The target is a lipoprotein from Flavobacteriaceae.

Target sequence: MNYIKIFAISILLFSCSENKNTTTDLEKIGLTGQVKSLKFEHTKNEKEDENSFYIDNEFYFNENGMISEQNQYSSEGLLHFHSFNYDEKNLLISKTYFNGSREFVSKSKIENVLNKKRKLIMQSEYRALGNSLTDSINLKYSVFPYQITEFLYDSNWNLIKFNVYDRFSSNIKDVTELNNGKIVKNSIVVIEDGEIFSESIYDCVKYDSKKNCIRYKATGIDSTESFINARIEYYK

Starting nanobody, numbered sequentially along the chain: QVQLQESGGGLVQAGGSLRLSCVASGRLSSDTIMVWFRQAPGKERKFVAAILGSDPGYAESVKGRFTISRDNAKNTVHLQMNSLKPEDTAVYYCHSYDRNSGFTYWGKGTQVTVSS

All structures and binding effects described here are a prediction model's estimates, presumably reasonable but not measured.

## Round 1

The first substitution is tyrosine 97 to aspartate, in the binder's CDR3. The tyrosine hydrogen-bonds to target Gln147 and rests against target Asp166. The predicted effect is negative, and the starting design remains the template. The variant cannot be placed reliably on the target, so its contacts are unknown, but a carboxylate beside Asp166 would plausibly be repelled.

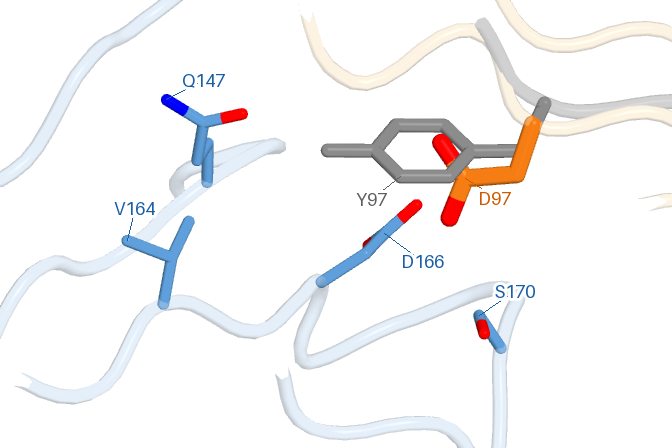
Tyrosine 97 to aspartate near target Gln147 and Asp166, with the old side chain gray, the new one orange and target residues blue. Dashes in these pictures mark polar contacts in a single prediction; the text follows the consensus of the predictions, so the two can differ.

## Round 2

The same binder position, facing target Gln147 and Asp166, changes from tyrosine 97 to lysine. This variant outperforms in silico and becomes the template. Lys97 keeps both contacts and adds a salt bridge to Asp166, so a long, positive side chain seems to complement this acidic spot.

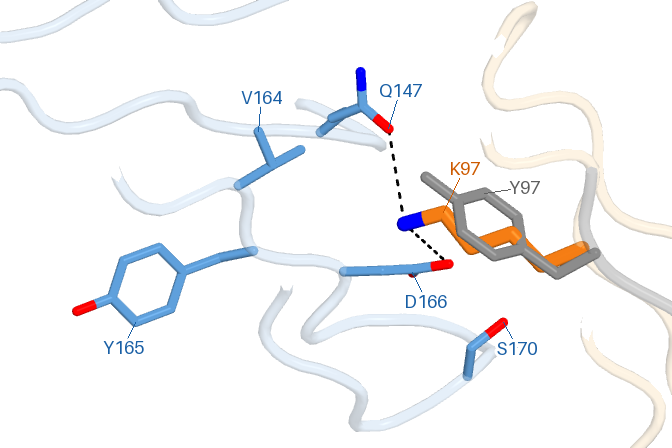
Tyrosine 97 to lysine, with target Gln147 and Asp166.

## Round 3

In CDR1, the substitution is serine 29 to glutamine, at a residue that hydrogen-bonds to target Gln72. The result is a large predicted loss, and the serine stays. Gln29 lies against target Leu79 instead, while binder Arg27 loses its contacts with target Glu76. The longer side chain may unsettle this part of the loop.

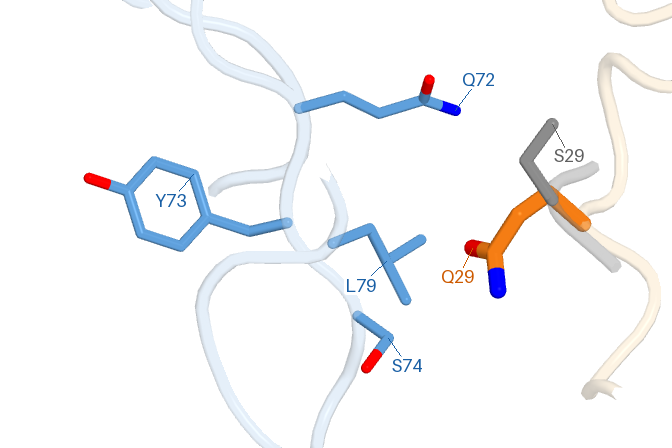
Serine 29 to glutamine, with target Gln72 and Leu79.

## Round 4

This round pairs aspartate 31 to valine in CDR1 with lysine 97 to serine. Asp31 only grazes target Asn57, whereas Lys97 engages target Gln147 and Asp166. The pair underperforms badly in silico and is dropped. Val31 and Ser97 merely brush target Gln72 and Ser170, respectively. The missing salt bridge is a likely contributor, although the two effects cannot be separated.

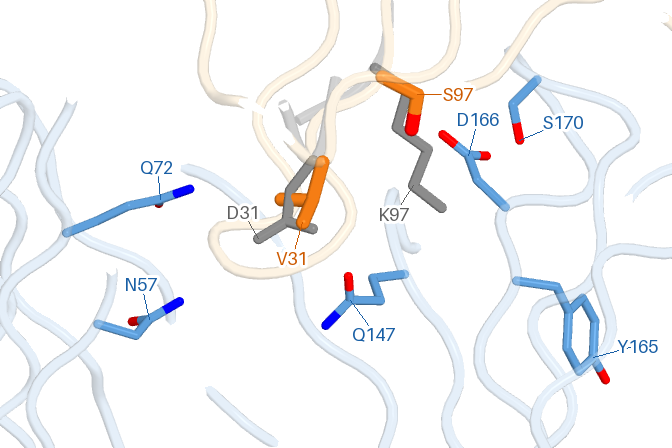
Aspartate 31 to valine and lysine 97 to serine, with target Asn57, Gln72, Asp166 and Ser170.

## Round 5

Aspartate 31 to asparagine is combined with proline 56 to alanine in CDR2. The old residues make only glancing contact with target Asn57 and Phe197, respectively. There is a predicted gain, and both substitutions enter the template. Asn31 meets target Ile6 and hydrogen-bonds to the backbone of target Phe7, while Ala56 stays peripheral. Removing a charge near target Asp56 while staying polar may help, as may a freer CDR2 backbone, but neither is tested alone.

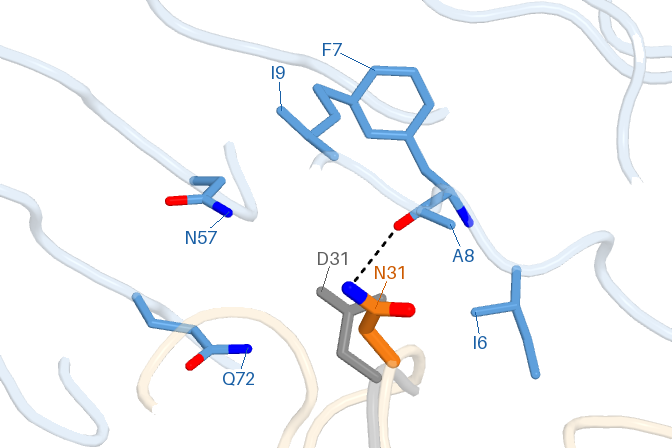
Aspartate 31 to asparagine, with target Ile6, Phe7 and Asn57.

## Round 6

Next comes lysine 97 to valine, replacing the binder's salt-bridge partner for target Asp166. The predicted effect is negative, so the lysine is retained. Val97 hardly reaches Asp166, and binder His95 and Thr104 lose hydrogen bonds to target Ser169 and Tyr146, respectively. Length and positive charge probably both matter here.

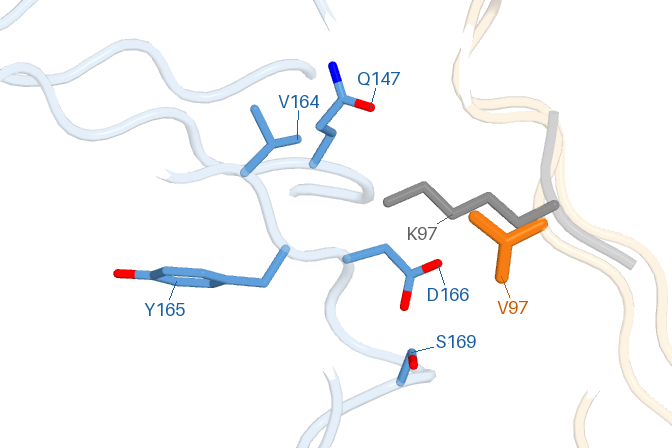
Lysine 97 to valine, with target Asp166 and Ser169.

## Round 7

The substitution is leucine 52 to isoleucine, at a CDR2 residue lying against target Ile6 and Ile188. The predicted effect is neutral, and the template keeps leucine. Ile52 holds the Ile188 contact but not the one with Ile6, suggesting that either hydrophobic isomer serves.

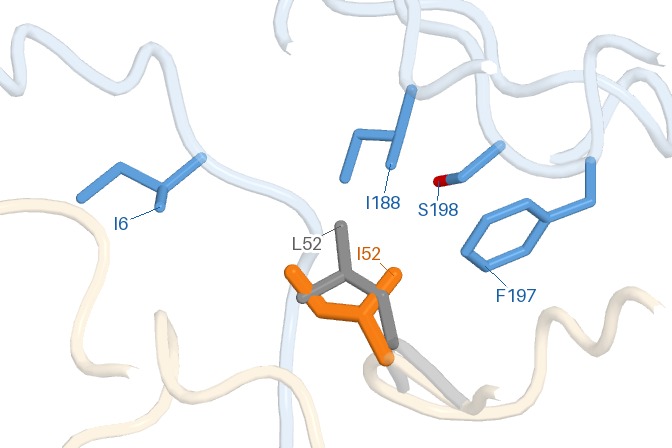
Leucine 52 to isoleucine, with target Ile6 and Ile188.

## Round 8

CDR3 receives arginine 99 to methionine and serine 101 to threonine. Arg99 forms a salt bridge with target Asp174, hydrogen-bonds to target Asn186 and touches target Ala8 and Ile188. Ser101 hydrogen-bonds to target His80. Together they bring a predicted loss, and neither is kept. Met99 sits against Asp174 without pairing its charge, and Thr101 contacts target His82 instead of bonding to His80. Either loss of polar contacts could be responsible.

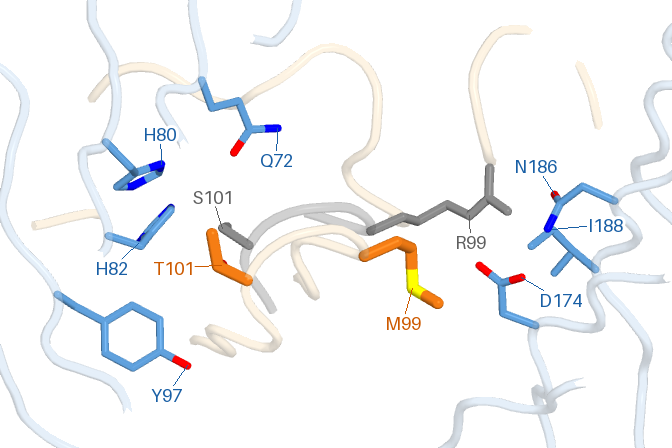
Arginine 99 to methionine and serine 101 to threonine, with target His80, His82, Asp174 and Asn186.

## Round 9

In CDR2, the substitution is serine 54 to methionine, where the serine touches target Tyr3. The variant performs about as well as the template in silico and is not adopted. Met54 touches the same tyrosine, so its extra hydrophobic bulk apparently finds no further use.

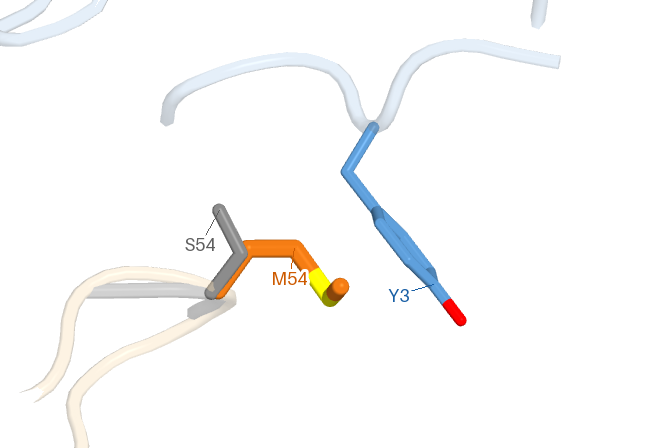
Serine 54 to methionine, with target Tyr3.

## Round 10

Glycine 57 to glutamate adds a side chain where CDR2 only skims target Phe197. The variant underperforms in silico, leaving the template unchanged. Glu57 contacts target Val190 and Phe197 but brings its charge close to target Asp193 and Glu195. The nanobody shifts, and its framework Phe47 leaves target Asn171 and Ile172. Repulsion, perhaps with crowding, is the likely cause.

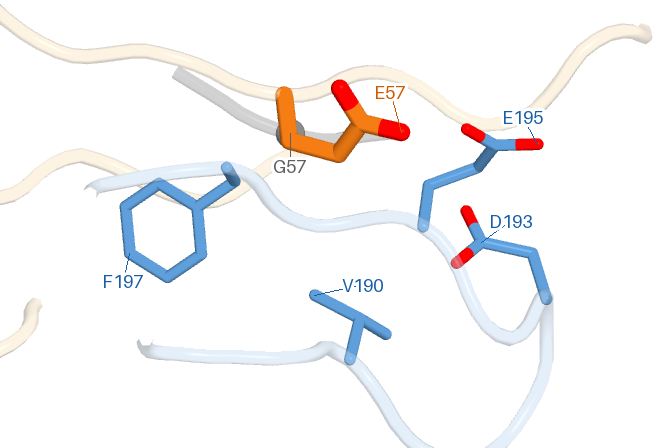
Glycine 57 to glutamate, with target Val190, Asp193, Glu195 and Phe197.

## Round 11

The substitution is asparagine 100 to serine, at a CDR3 residue resting on target Gln72. The predicted effect is positive, and this variant becomes the template. Ser100 keeps that contact and hydrogen-bonds to target Gln70. In CDR1, Ser30 and Asn31 gain hydrogen bonds to target Asp56 and Gln72, respectively, while Ser29 loses its bond to Gln72. A smaller polar residue may let both loops fit this polar patch better.

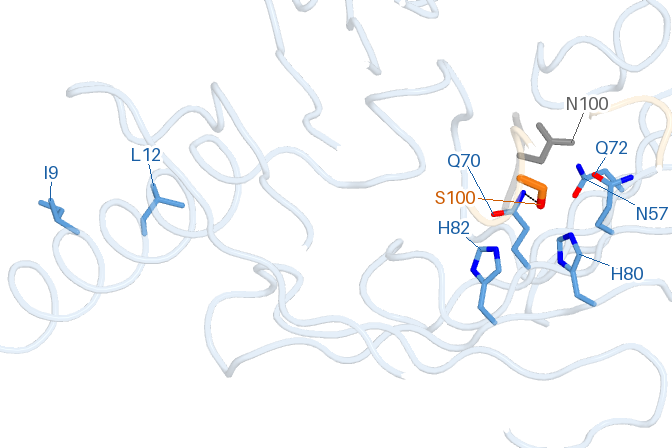
Asparagine 100 to serine, with target Gln70 and Gln72.

## Round 12

Glycine 53 to tyrosine alters a CDR2 position with no consistent target contact. No appreciable change is predicted, and the glycine stays. Tyr53 lies along target Ile4, Lys5 and Ile6 and hydrogen-bonds to the Ile6 backbone. However, binder Ser30 and Asn31 lose their bonds to target Asp56 and Gln72, which may offset the new contacts.

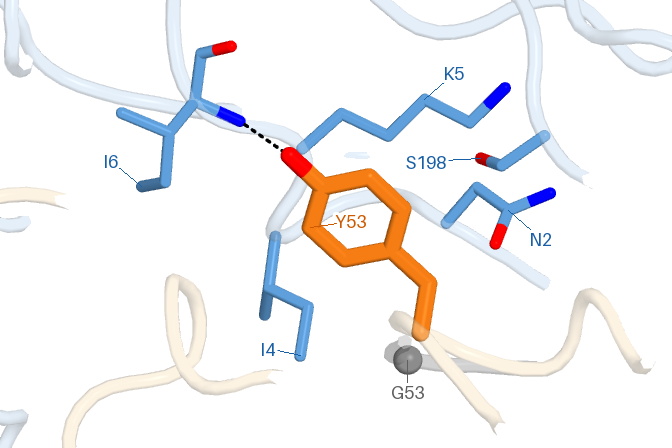
Glycine 53 to tyrosine, with target Ile4, Lys5 and Ile6.

## Round 13

This round tests serine 101 to glutamate. In the current template, the serine sits against target Tyr97 and its backbone hydrogen-bonds to target Arg127. A predicted loss follows, and the substitution is discarded. Glu101 trades both contacts for packing and a hydrogen bond with target His80. The larger side chain may not fit where the serine sits.

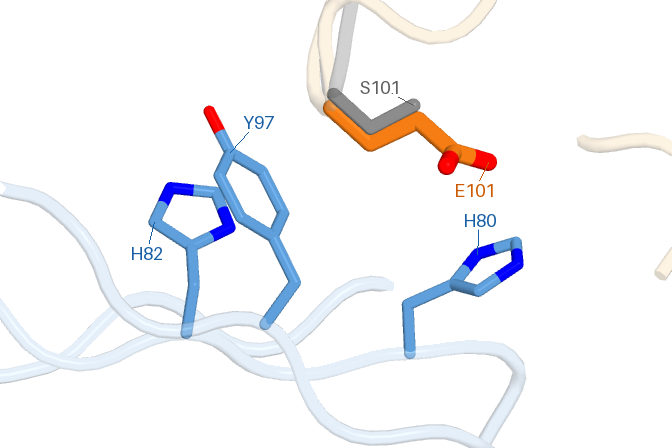
Serine 101 to glutamate, with target His80 and Tyr97.

## Round 14

In CDR1, isoleucine 33 to tyrosine replaces a residue in faint contact with target Ile172, Ile188 and Phe197. The predicted effect is negative, and the template is unchanged. Tyr33 settles against Ile172, but binder Ser30 and Asn31 lose their bonds to target Asp56 and Gln72. The ring may displace the loop, although the same bonds disappear in round 12 without a net predicted cost.

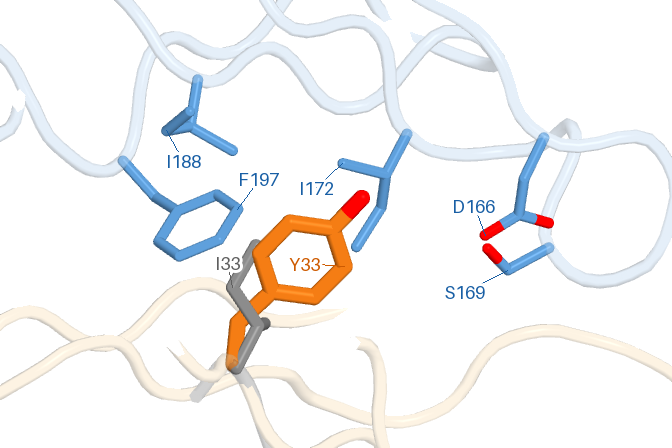
Isoleucine 33 to tyrosine, with target Ile172, Ile188 and Phe197.

## Round 15

Isoleucine 51 to phenylalanine in CDR2 accompanies aspartate 98 to serine in CDR3. Ile51 scarcely meets target Phe197, while Asp98 lies against target His80 and hydrogen-bonds to it. The pair underperforms in silico and is not carried forward. Phe51 remains marginal, and Ser98 only brushes target Gln72. Losing the His80 bond is a plausible cause, but the bulkier Phe51 could also contribute.

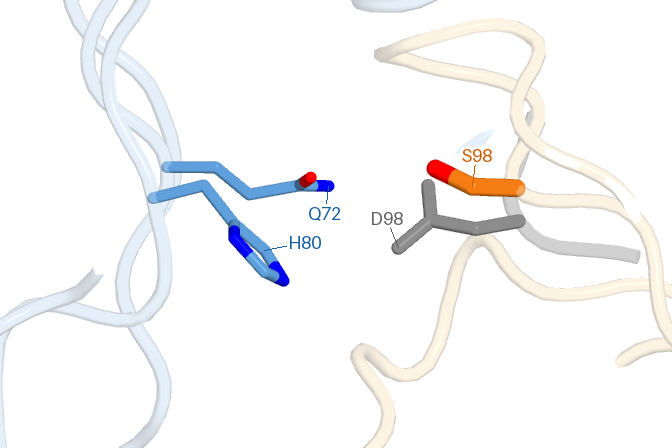
Aspartate 98 to serine, with target Gln72 and His80.

## Round 16

The substitution is serine 101 to arginine, again at the binder residue contacting target Tyr97 and Arg127. The outcome is a predicted loss, so the serine remains. Like the glutamate before it, Arg101 gives up those contacts and hydrogen-bonds to target His80. Since opposite charges behave alike, size is a likelier problem than the sign of the charge.

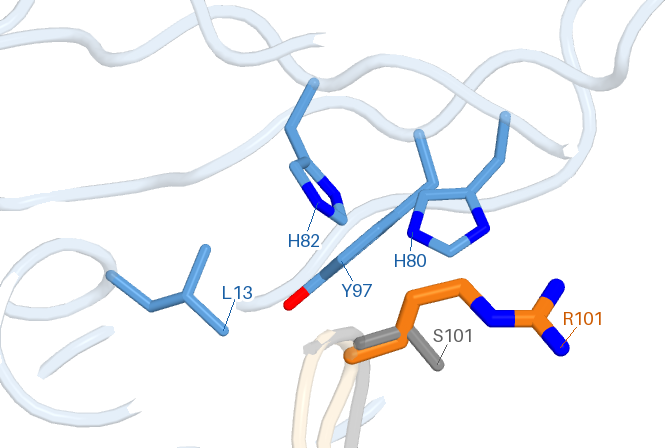
Serine 101 to arginine, with target His80 and Tyr97.

## Round 17

Lysine 97 to glutamine is paired with serine 100 to leucine. Lys97 forms the salt bridge with target Asp166 and touches target Ser170, while Ser100 bonds to target Gln70 and rests on target Gln72. The predicted effect is strongly negative, and both are rejected. Gln97 hydrogen-bonds to Ser170 but loses the salt bridge, and Leu100 still touches Gln72 but cannot bond to Gln70. Both losses may count, in unknown proportion.

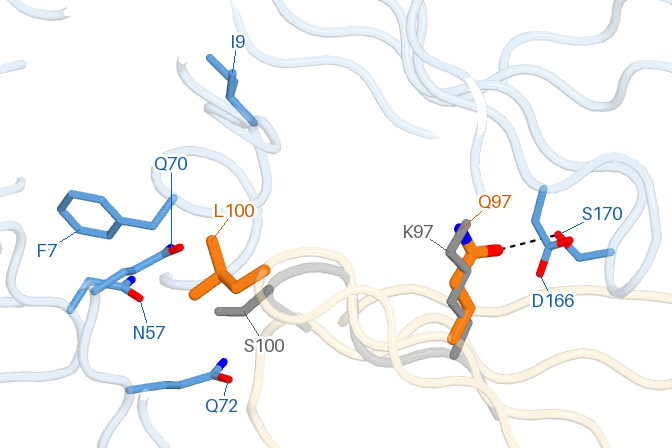
Lysine 97 to glutamine and serine 100 to leucine, with target Gln70, Gln72, Asp166 and Ser170.

## The best design and the target's preferences

The best design is the template from round 11, carrying aspartate 31 to asparagine, proline 56 to alanine, tyrosine 97 to lysine and asparagine 100 to serine. It shows a large predicted gain over the start, with a confidently modelled interface.

Final sequence: QVQLQESGGGLVQAGGSLRLSCVASGRLSSNTIMVWFRQAPGKERKFVAAILGSDAGYAESVKGRFTISRDNAKNTVHLQMNSLKPEDTAVYYCHSKDRSSGFTYWGKGTQVTVSS

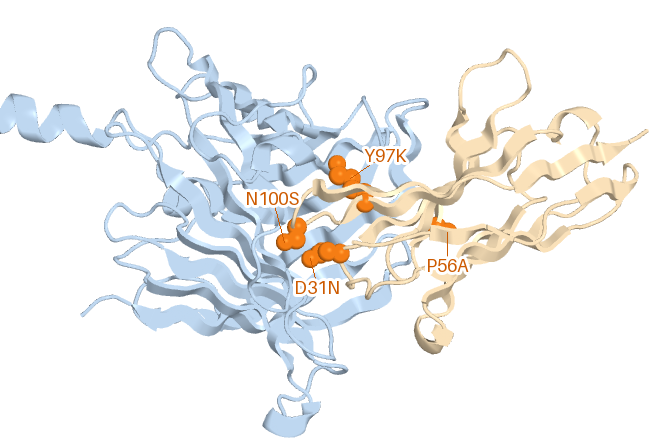
The final complex, with the target pale blue, the binder pale orange and side chains that differ from the start as orange spheres.

The predictions favor a CDR3 that answers the target's acidic residues with long, positive side chains. Binder Lys97 opposite target Asp166 is the best-supported case, and Arg99 opposite target Asp174 probably plays a similar part. Small polar residues suit binder positions 29, 100 and 101, near target Gln72, Gln70 and Tyr97. Binder Asp98 bonds to target His80, and Ser30 and Asn31 bond to target Asp56 and Gln72.

Hydrophobic side chains supply much of the modelled packing, with binder Phe47 on target Val190, Ala50 and Leu52 on target Phe197, and Phe103 against target Tyr97, Val105 and Tyr146. Of these, only position 52 is varied, and it tolerates isoleucine.

The predictions argue against acidic residues at binder positions 57 and 97, which face target carboxylates, against short or uncharged replacements for Lys97, and against larger side chains at 29, 33 and 101. Added bulk at 53 or 54, toward the target's N-terminus, brings no predicted gain.